Researcher: The site on this SnoaL-like domain-containing protein from Alphaproteobacteria mixes acidic, basic and nonpolar side chains on a largely helical surface. How does a nanobody cover the nonpolar parts while accommodating both kinds of charge?

The target is: MARRNPGDRRKDAPVNSAVRPRGVTVQLLEDIGAAFNRHDIDAIIGFFAEDGEFDNARGPEIFGRRHTGKAELRAFFGELMAALPDIQWHAIDNRVDGDKGYSQWHRQATLPDGTVQDWLGLDIFTFKDGLIAKKDTYFKIVE

The starting nanobody, numbered sequentially along its chain, is: EVQLVESGGGVVQPGGSLRLSCVASRITVSTKSMAWYRQTPGNQRDWLATIFFDGDLEYADSVKGRFTVSRDNAKNTVYLQMNSLRPEDTALYYCRDIFNDYWGQGTLVTVSS

Predicted complex (target, then binder):
């Protein structure tokens, strides 16, 4: 029984799996959406590059409001999910083109006052080395 | 109107300590991820420390072990305890509600002999 060979492939995976480029595919976009729908903050943050950006659709700048780096991203997404515990993004369409990803969805949530929010939205992702360098979010706000 | 008011800045010698305060109004800090940043002239604001909405803490490597973020929910106040101060810590220090992107006016810290 030859066990000498590289059992290291399994244990090397922890360090190497921290830097394992994925191709930008529709499956990657689906996996990202699933992590958001599970409210799995660790998985969500794990899809981002270390200096990854999120541009919220609302904010004082032409790009909305930018959050940069995993600490800010965890703060924003974690607080969003704590505030809106039933929030879900129901996929409409996912497309890829090179290092860009495009995810259309319905965002549905119940606000604290019982009002149901249902907005169409779009994420334009830019990937670097298989990780999100930028998540650029747009909404159609129902008023 | 939401206000974040920083205070406690001043002049201190290298190796000294300061405690900054951020008093909030019209938001409740106990349910917010609150953070400290600093800015030197001509540069972007640098993130330093966060106290998350759930009480977890995180620090930038440059200040880990020297700075401590905390809050007093009864006073609706977030603190930054700064120890072992260095001339490189000279900056304008800001408190921020990350989720809503509210910023204070800043408090100046000068570390010099």
């Amino acid at each position: 029984m030859a066990r000498r060979n590289p059992g290291d492939r399994r244990k090397d995976a922890p360090v190497n799996s921290a830097v394992r480029p994925r191709g930008v595919t529709v499956q990657l976009l689906e996996d990202i959406g699933a992590a958001f729908n599970r409210h799995d903050i660790d998985a969500i943050i794990g899809f981002f590059a270390e200096d990854g950006e999120f541009d919220n659709a609302r904010g004082p700048e032409i790009f909305g409001r930018r959050h940069t780096g995993k600490a800010e991203l965890r703060a924003f997404f974690g607080e969003l999910m704590a505030a809106l515990p039933d929030i879900q993004w129901h996929a409409i369409d996912n497309r890829v083109d090179g290092d860009k990803g495009y995810s259309q969805w319905h965002r549905q949530a119940t606000l604290p006052d019982g009002t149901v929010q249902d907005w169409l939205g779009l994420d334009i992702f830019t990937f670097k080395d298989g990780l999100i360098a930028k998540k650029d979010t747009y909404f159609k706000i129902v008023e | 109107e939401v206000q974040l008011v920083e205070s406690g800045g001043g002049v201190v010698q290298p190796g000294g300590s300061l405690r900054l305060s951020c008093v909030a109004s019209r938001i409740t800090v106990s349910t917010k991820s609150m953070a400290w940043y600093r800015q030197t002239p001509g540069n972007q604001r640098d993130w330093l420390a966060t106290i998350f909405f759930d009480g977890d803490l995180e620090y930038a490597d440059s200040v880990k072990g020297r700075f401590t973020v905390s809050r007093d929910n009864a006073k609706n106040t977030v603190y930054l305890q700064m120890n072992s101060l260095r001339p490189e810590d000279t900056a304008l220090y800001y408190c921020r509600d990350i989720f809503n992107d509210y910023w204070g006016q800043g408090t100046l810290v000068t570390v010099s002999s």

Modeller: Every structure and binding outcome here is computed, not measured. At the start, the binder's CDR1 meets target Glu79, CDR2 lies along the helix around target Arg74, and CDR3 reaches target Phe76 and the strand residue Arg65.

Researcher: How does T31D compare with the starting design?

Modeller: It probably underperforms it. Binder Thr31, in CDR1, only grazes target Glu79, and with aspartate the complex cannot be placed reliably. So faint a contact does not explain the loss.

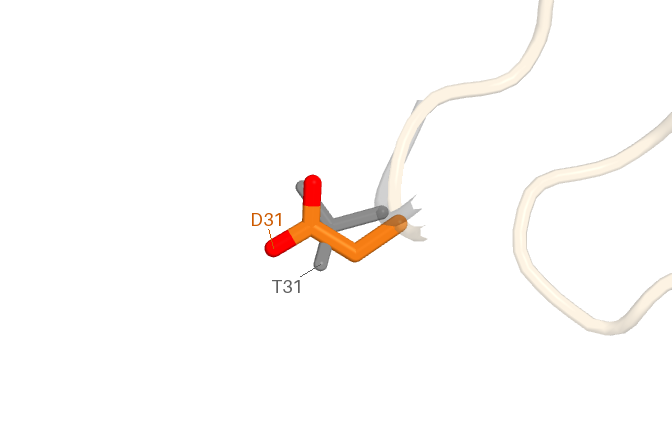
T31D on the earlier pose, with no target residue near enough to draw; close-ups show old side chains gray, new ones orange and target residues blue. Each close-up shows one of several predicted models, with close polar atoms joined by dashes; the text follows the consensus of the predictions, so the two can differ.

Researcher: Would you expect D54L to loosen the binder's hold?

Modeller: Yes, it is predicted to loosen. Binder Asp54, in CDR2, forms a salt bridge with target Arg74. Leucine leaves the pose uncertain, plausibly because it offers the arginine no opposite charge.

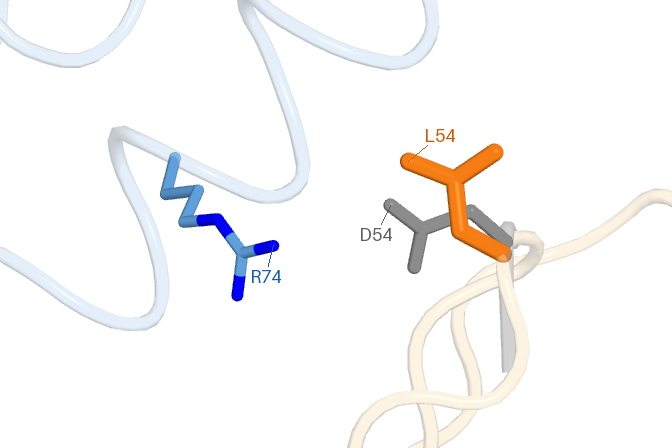
D54L laid onto the earlier pose, with target Arg74.

Researcher: True or false: K32R would cost some binding.

Modeller: True, predicted binding is lost. Binder Lys32, in CDR1, pairs with target Glu79. Arginine keeps the positive charge but yields no dependable pose, so the shape of the charged group may matter too.

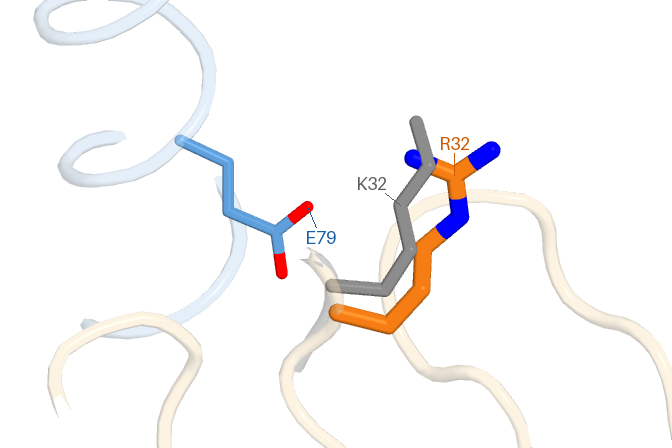
K32R with target Glu79.

Researcher: How does F99Y alter recognition of the target?

Modeller: Modelled recognition worsens. Binder Phe99, in CDR3, rests against target Phe76, Glu79 and Leu80. With tyrosine the arrangement is unresolved; its hydroxyl may suit this largely nonpolar patch poorly.

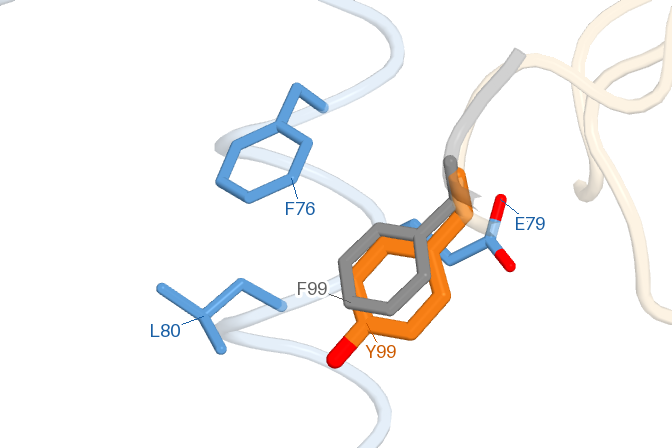
F99Y laid onto the earlier pose, with target Phe76, Glu79 and Leu80.

Researcher: Does the D54Q variant hold on more tightly?

Modeller: Seemingly not; its predicted grip loosens, and its placement is doubtful. Glutamine can hydrogen-bond but, like leucine, cannot reproduce the aspartate's salt bridge to target Arg74. Polarity alone appears insufficient.

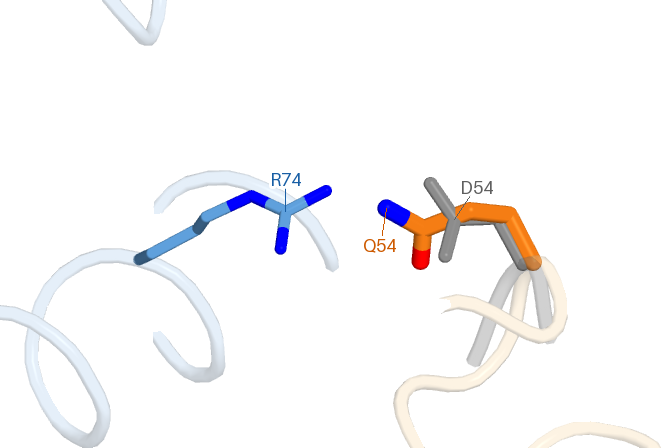
D54Q laid onto the earlier pose, with target Arg74.

Researcher: Evaluate K32H against the best design so far, still the starting one.

Modeller: It probably binds less well, and no clear pose emerges. Histidine is shorter than lysine and mostly neutral, so it may lack both the reach and the charge to pair with target Glu79.

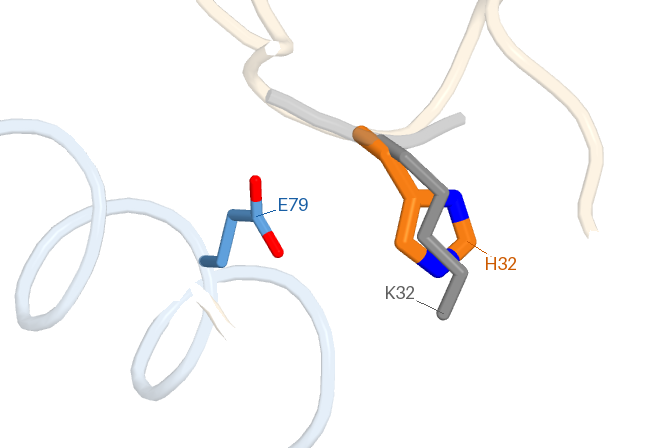
K32H with target Glu79.

Researcher: Would you expect F99I to weaken the hold?

Modeller: No, it is predicted to tighten, and this becomes the best design so far. Binder Ile99 keeps the phenylalanine's contact with target Phe76 but trades Glu79 and Leu80 for His67 and Ala75. A compact, branched hydrocarbon may fit here better than a ring.

The rest of the interface shifts too. Binder Ser33 gains a hydrogen bond to target Glu79, while binder Lys32 loses its salt bridge there. In the binder's framework, Tyr37 loses its hydrogen bond to target Glu72, and Trp47 leaves target Ala71.

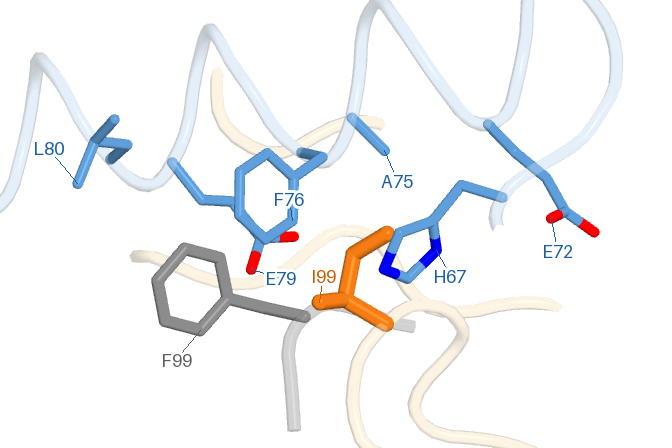
F99I with target His67, Glu72, Ala75, Phe76, Glu79 and Leu80.

Researcher: True or false: adding F53H to that design would cost binding.

Modeller: True, and the predicted loss is large. Binder Phe53, in CDR2, covers target Gly78, Glu79 and Ala82. Glycine and alanine leave a shallow stretch of helix where a ring can lie. Histidine gives no trustworthy pose, perhaps being too small and polar a cover.

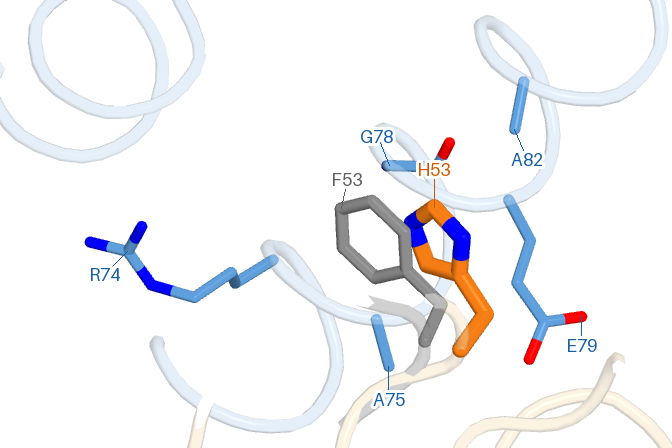
F53H with target Arg74, Ala75, Gly78, Glu79 and Ala82.

Researcher: How does F53Y change recognition?

Modeller: Modelled recognition improves, so F53Y joins F99I in the best design so far. Binder Tyr53 keeps the six-membered ring and lies against the same target Gly78, Glu79 and Ala82. The hydroxyl has no evident new partner, so the contacts leave the gain unexplained.

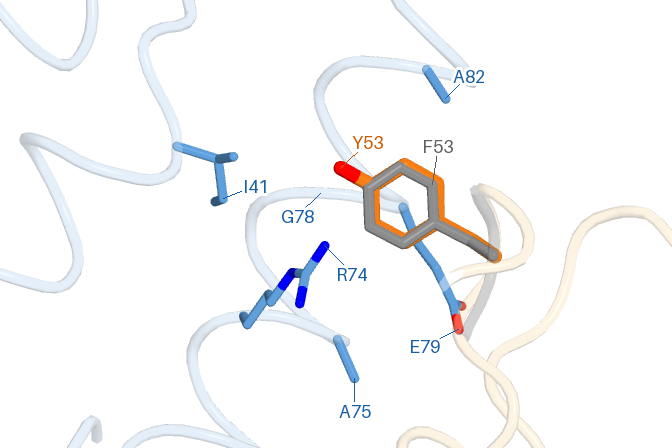
F53Y with target Ile41, Arg74, Ala75, Gly78, Glu79 and Ala82.

Researcher: Does the T28A variant grip more tightly?

Modeller: Seemingly not; its predicted grip stays similar. Neither threonine nor alanine at this CDR1 position touches the target consistently, which fits the neutral result. The binder keeps Thr28.

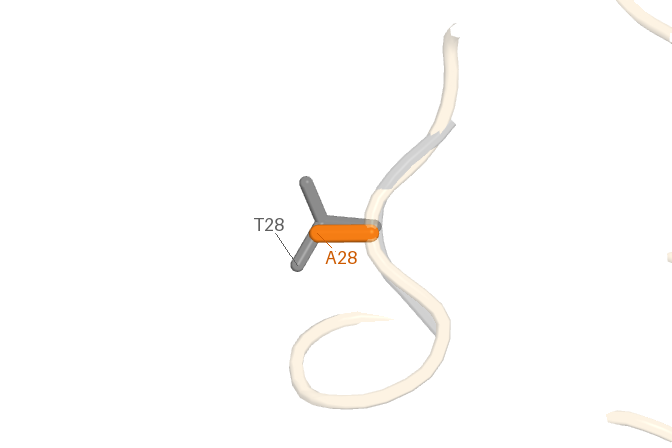
T28A, with the old binder laid onto the new pose and no target residue near enough to draw.

Researcher: Evaluate F52N against the best design so far.

Modeller: It probably underperforms by a wide margin. Binder Phe52, in CDR2, sits against target Ala71, Arg74 and Ala75. Small, polar asparagine presumably cannot fill that space as the ring does, and the pose becomes unreliable.

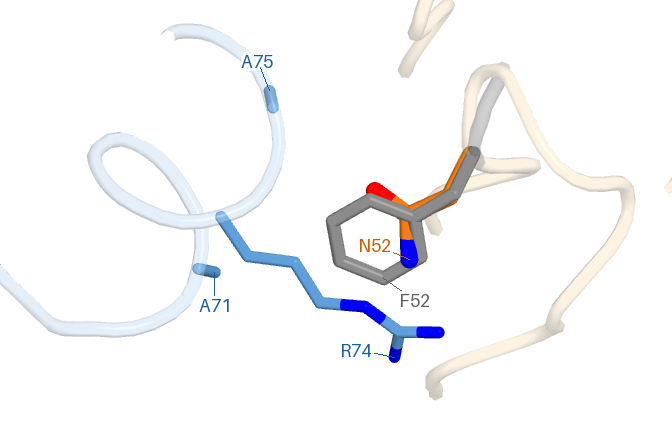
F52N laid onto the earlier pose, with target Ala71, Arg74 and Ala75.

Researcher: Would you expect T31Q to loosen the hold?

Modeller: Yes, the predicted hold is far looser. Binder Gln31 just brushes target Glu79, as threonine does, so the contacts offer no explanation.

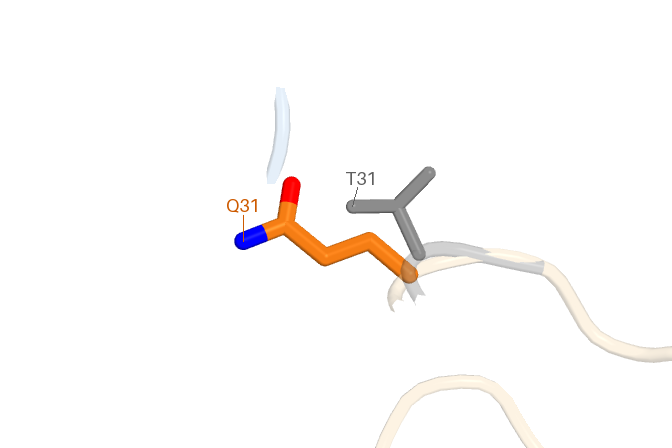
T31Q, with no target residue near enough to draw.

Researcher: True or false: T31Y would cost binding.

Modeller: True, much predicted binding is lost, and the slight touch on target Glu79 gives way to an uncertain pose. Acidic, neutral polar and aromatic replacements all fare worse here, so binder Thr31 might help shape CDR1, though that is only an inference.

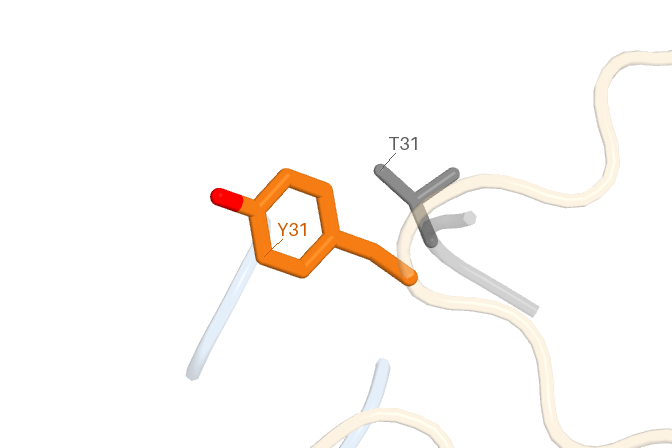
T31Y, with no target residue near enough to draw.

Researcher: How does F52W affect recognition?

Modeller: Modelled recognition worsens sharply, with no settled pose. Tryptophan stays aromatic but may be too bulky where binder Phe52 meets target Ala71, Arg74 and Ala75. Together with asparagine, this suggests a need for a nonpolar group of the right size.

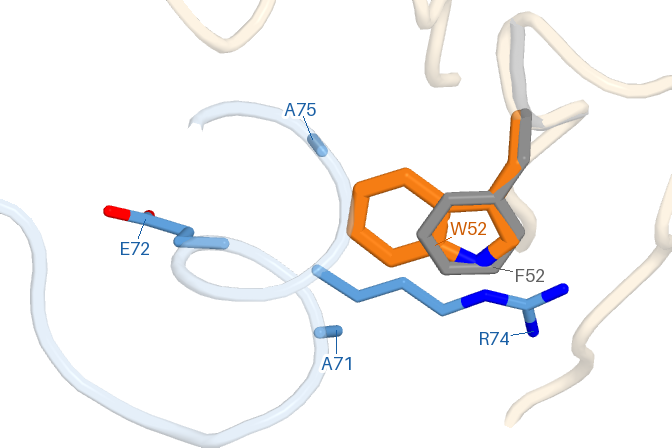
F52W laid onto the earlier pose, with target Ala71, Glu72, Arg74 and Ala75.

Researcher: Does the Y53A variant hold on more tightly?

Modeller: Seemingly not; its predicted grip loosens greatly, and its position on the target is unclear. A methyl group probably leaves bare much of the surface that binder Tyr53 covers on target Gly78, Glu79 and Ala82.

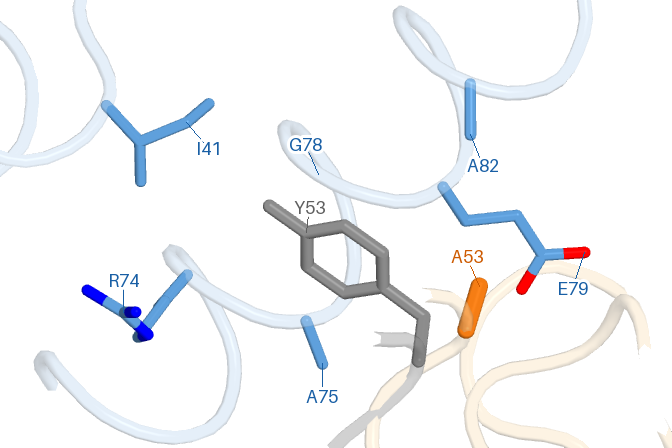
Y53A with target Ile41, Arg74, Ala75, Gly78, Glu79 and Ala82.

Researcher: Evaluate D101V against the best design so far.

Modeller: It probably outperforms it, and is carried forward with F99I/F53Y. Binder Asp101, in CDR3, has a salt bridge to target Arg65 in the starting design but by now only skims it, as does valine. Little seems to be sacrificed with the charge.

The gain may come from CDR3 resettling, as binder Ile98 picks up target Ala71 and binder Ile99 picks up target Glu72. There are apparent costs: binder Phe52 leaves target Ala75, binder Arg96 loses its salt bridge to target Glu72, and binder Asp97 comes close to the like-charged target Glu79.

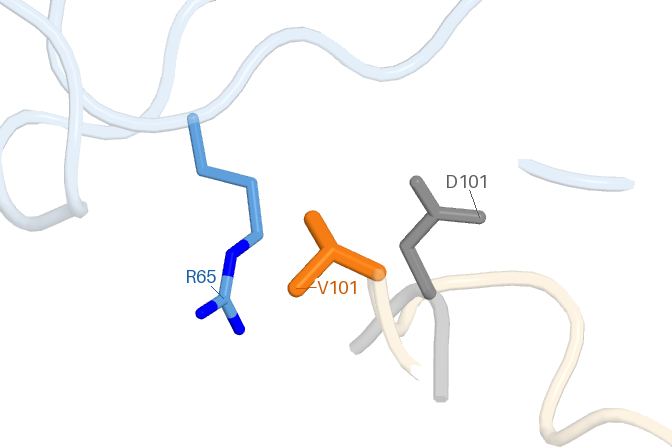
D101V, with the old binder laid onto the new pose, beside target Arg65.

Researcher: Would you expect N100D to loosen the hold?

Modeller: No, it is predicted to tighten, giving a new best design so far. Binder Asn100, in CDR3, has no lasting target contact, whereas the similarly sized aspartate forms a salt bridge with target Arg65. That pairing likely outweighs binder Ile99 losing touch with target Ala75.

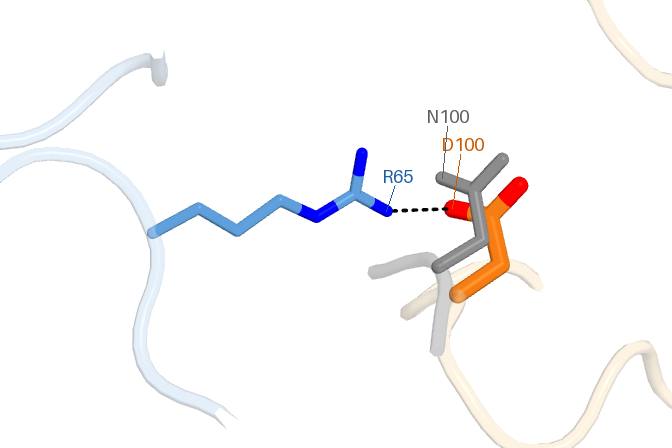
N100D with target Arg65.

Researcher: True or false: F52N would cost binding in this updated design.

Modeller: True, the predicted loss is again large, and the pose is in doubt. Binder Phe52 now contacts target Ala71 and Arg74, and the altered CDR3 apparently cannot make up for removing its ring.

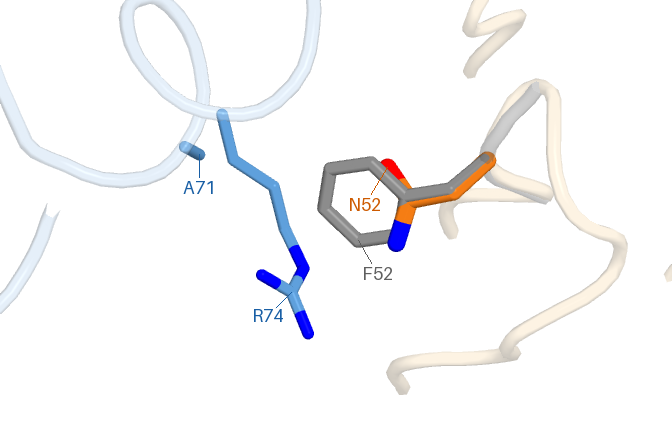
F52N laid onto the earlier pose, with target Ala71 and Arg74.

Researcher: Which design is best overall?

Modeller: F53Y/F99I/N100D/D101V, which is predicted to bind far better than the start and has a confidently modelled interface.

Its sequence is: EVQLVESGGGVVQPGGSLRLSCVASRITVSTKSMAWYRQTPGNQRDWLATIFYDGDLEYADSVKGRFTVSRDNAKNTVYLQMNSLRPEDTALYYCRDIIDVYWGQGTLVTVSS

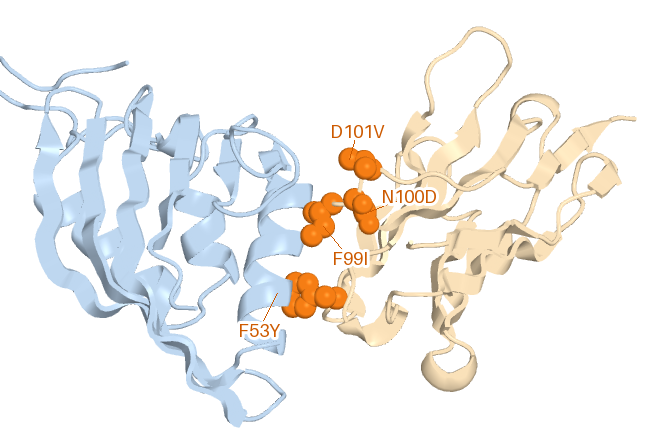
The final complex, with the target pale blue, the binder pale orange and side chains that differ from the start as orange spheres.

Researcher: What does this target want from a binder?

Modeller: The predictions favor close-fitting nonpolar side chains flanked by complementary charges. In CDR2, that means Phe52 against target Ala71 and Arg74, and a six-membered ring at 53, preferably tyrosine, over target Gly78, Glu79 and Ala82. In CDR3, they favor Ile99 against target His67, Glu72 and Phe76, with valine at 101. Binder Ile98 and Ser33 also meet the helix, though neither is varied.

For charge, they favor binder Asp100 facing target Arg65, and binder Lys32, whose salt bridge to target Glu79 is present again in the final design. Binder Asp56 pairs with target Arg74. Binder Asp54 also looks worth keeping, although its own bridge to that arginine is no longer evident.

The predictions argue against neutralizing binder position 54, shrinking or enlarging the side chain at 52, histidine or alanine at 53, and tyrosine at 99. They also favor leaving Lys32 and Thr31 alone, even though the threonine hardly meets the target.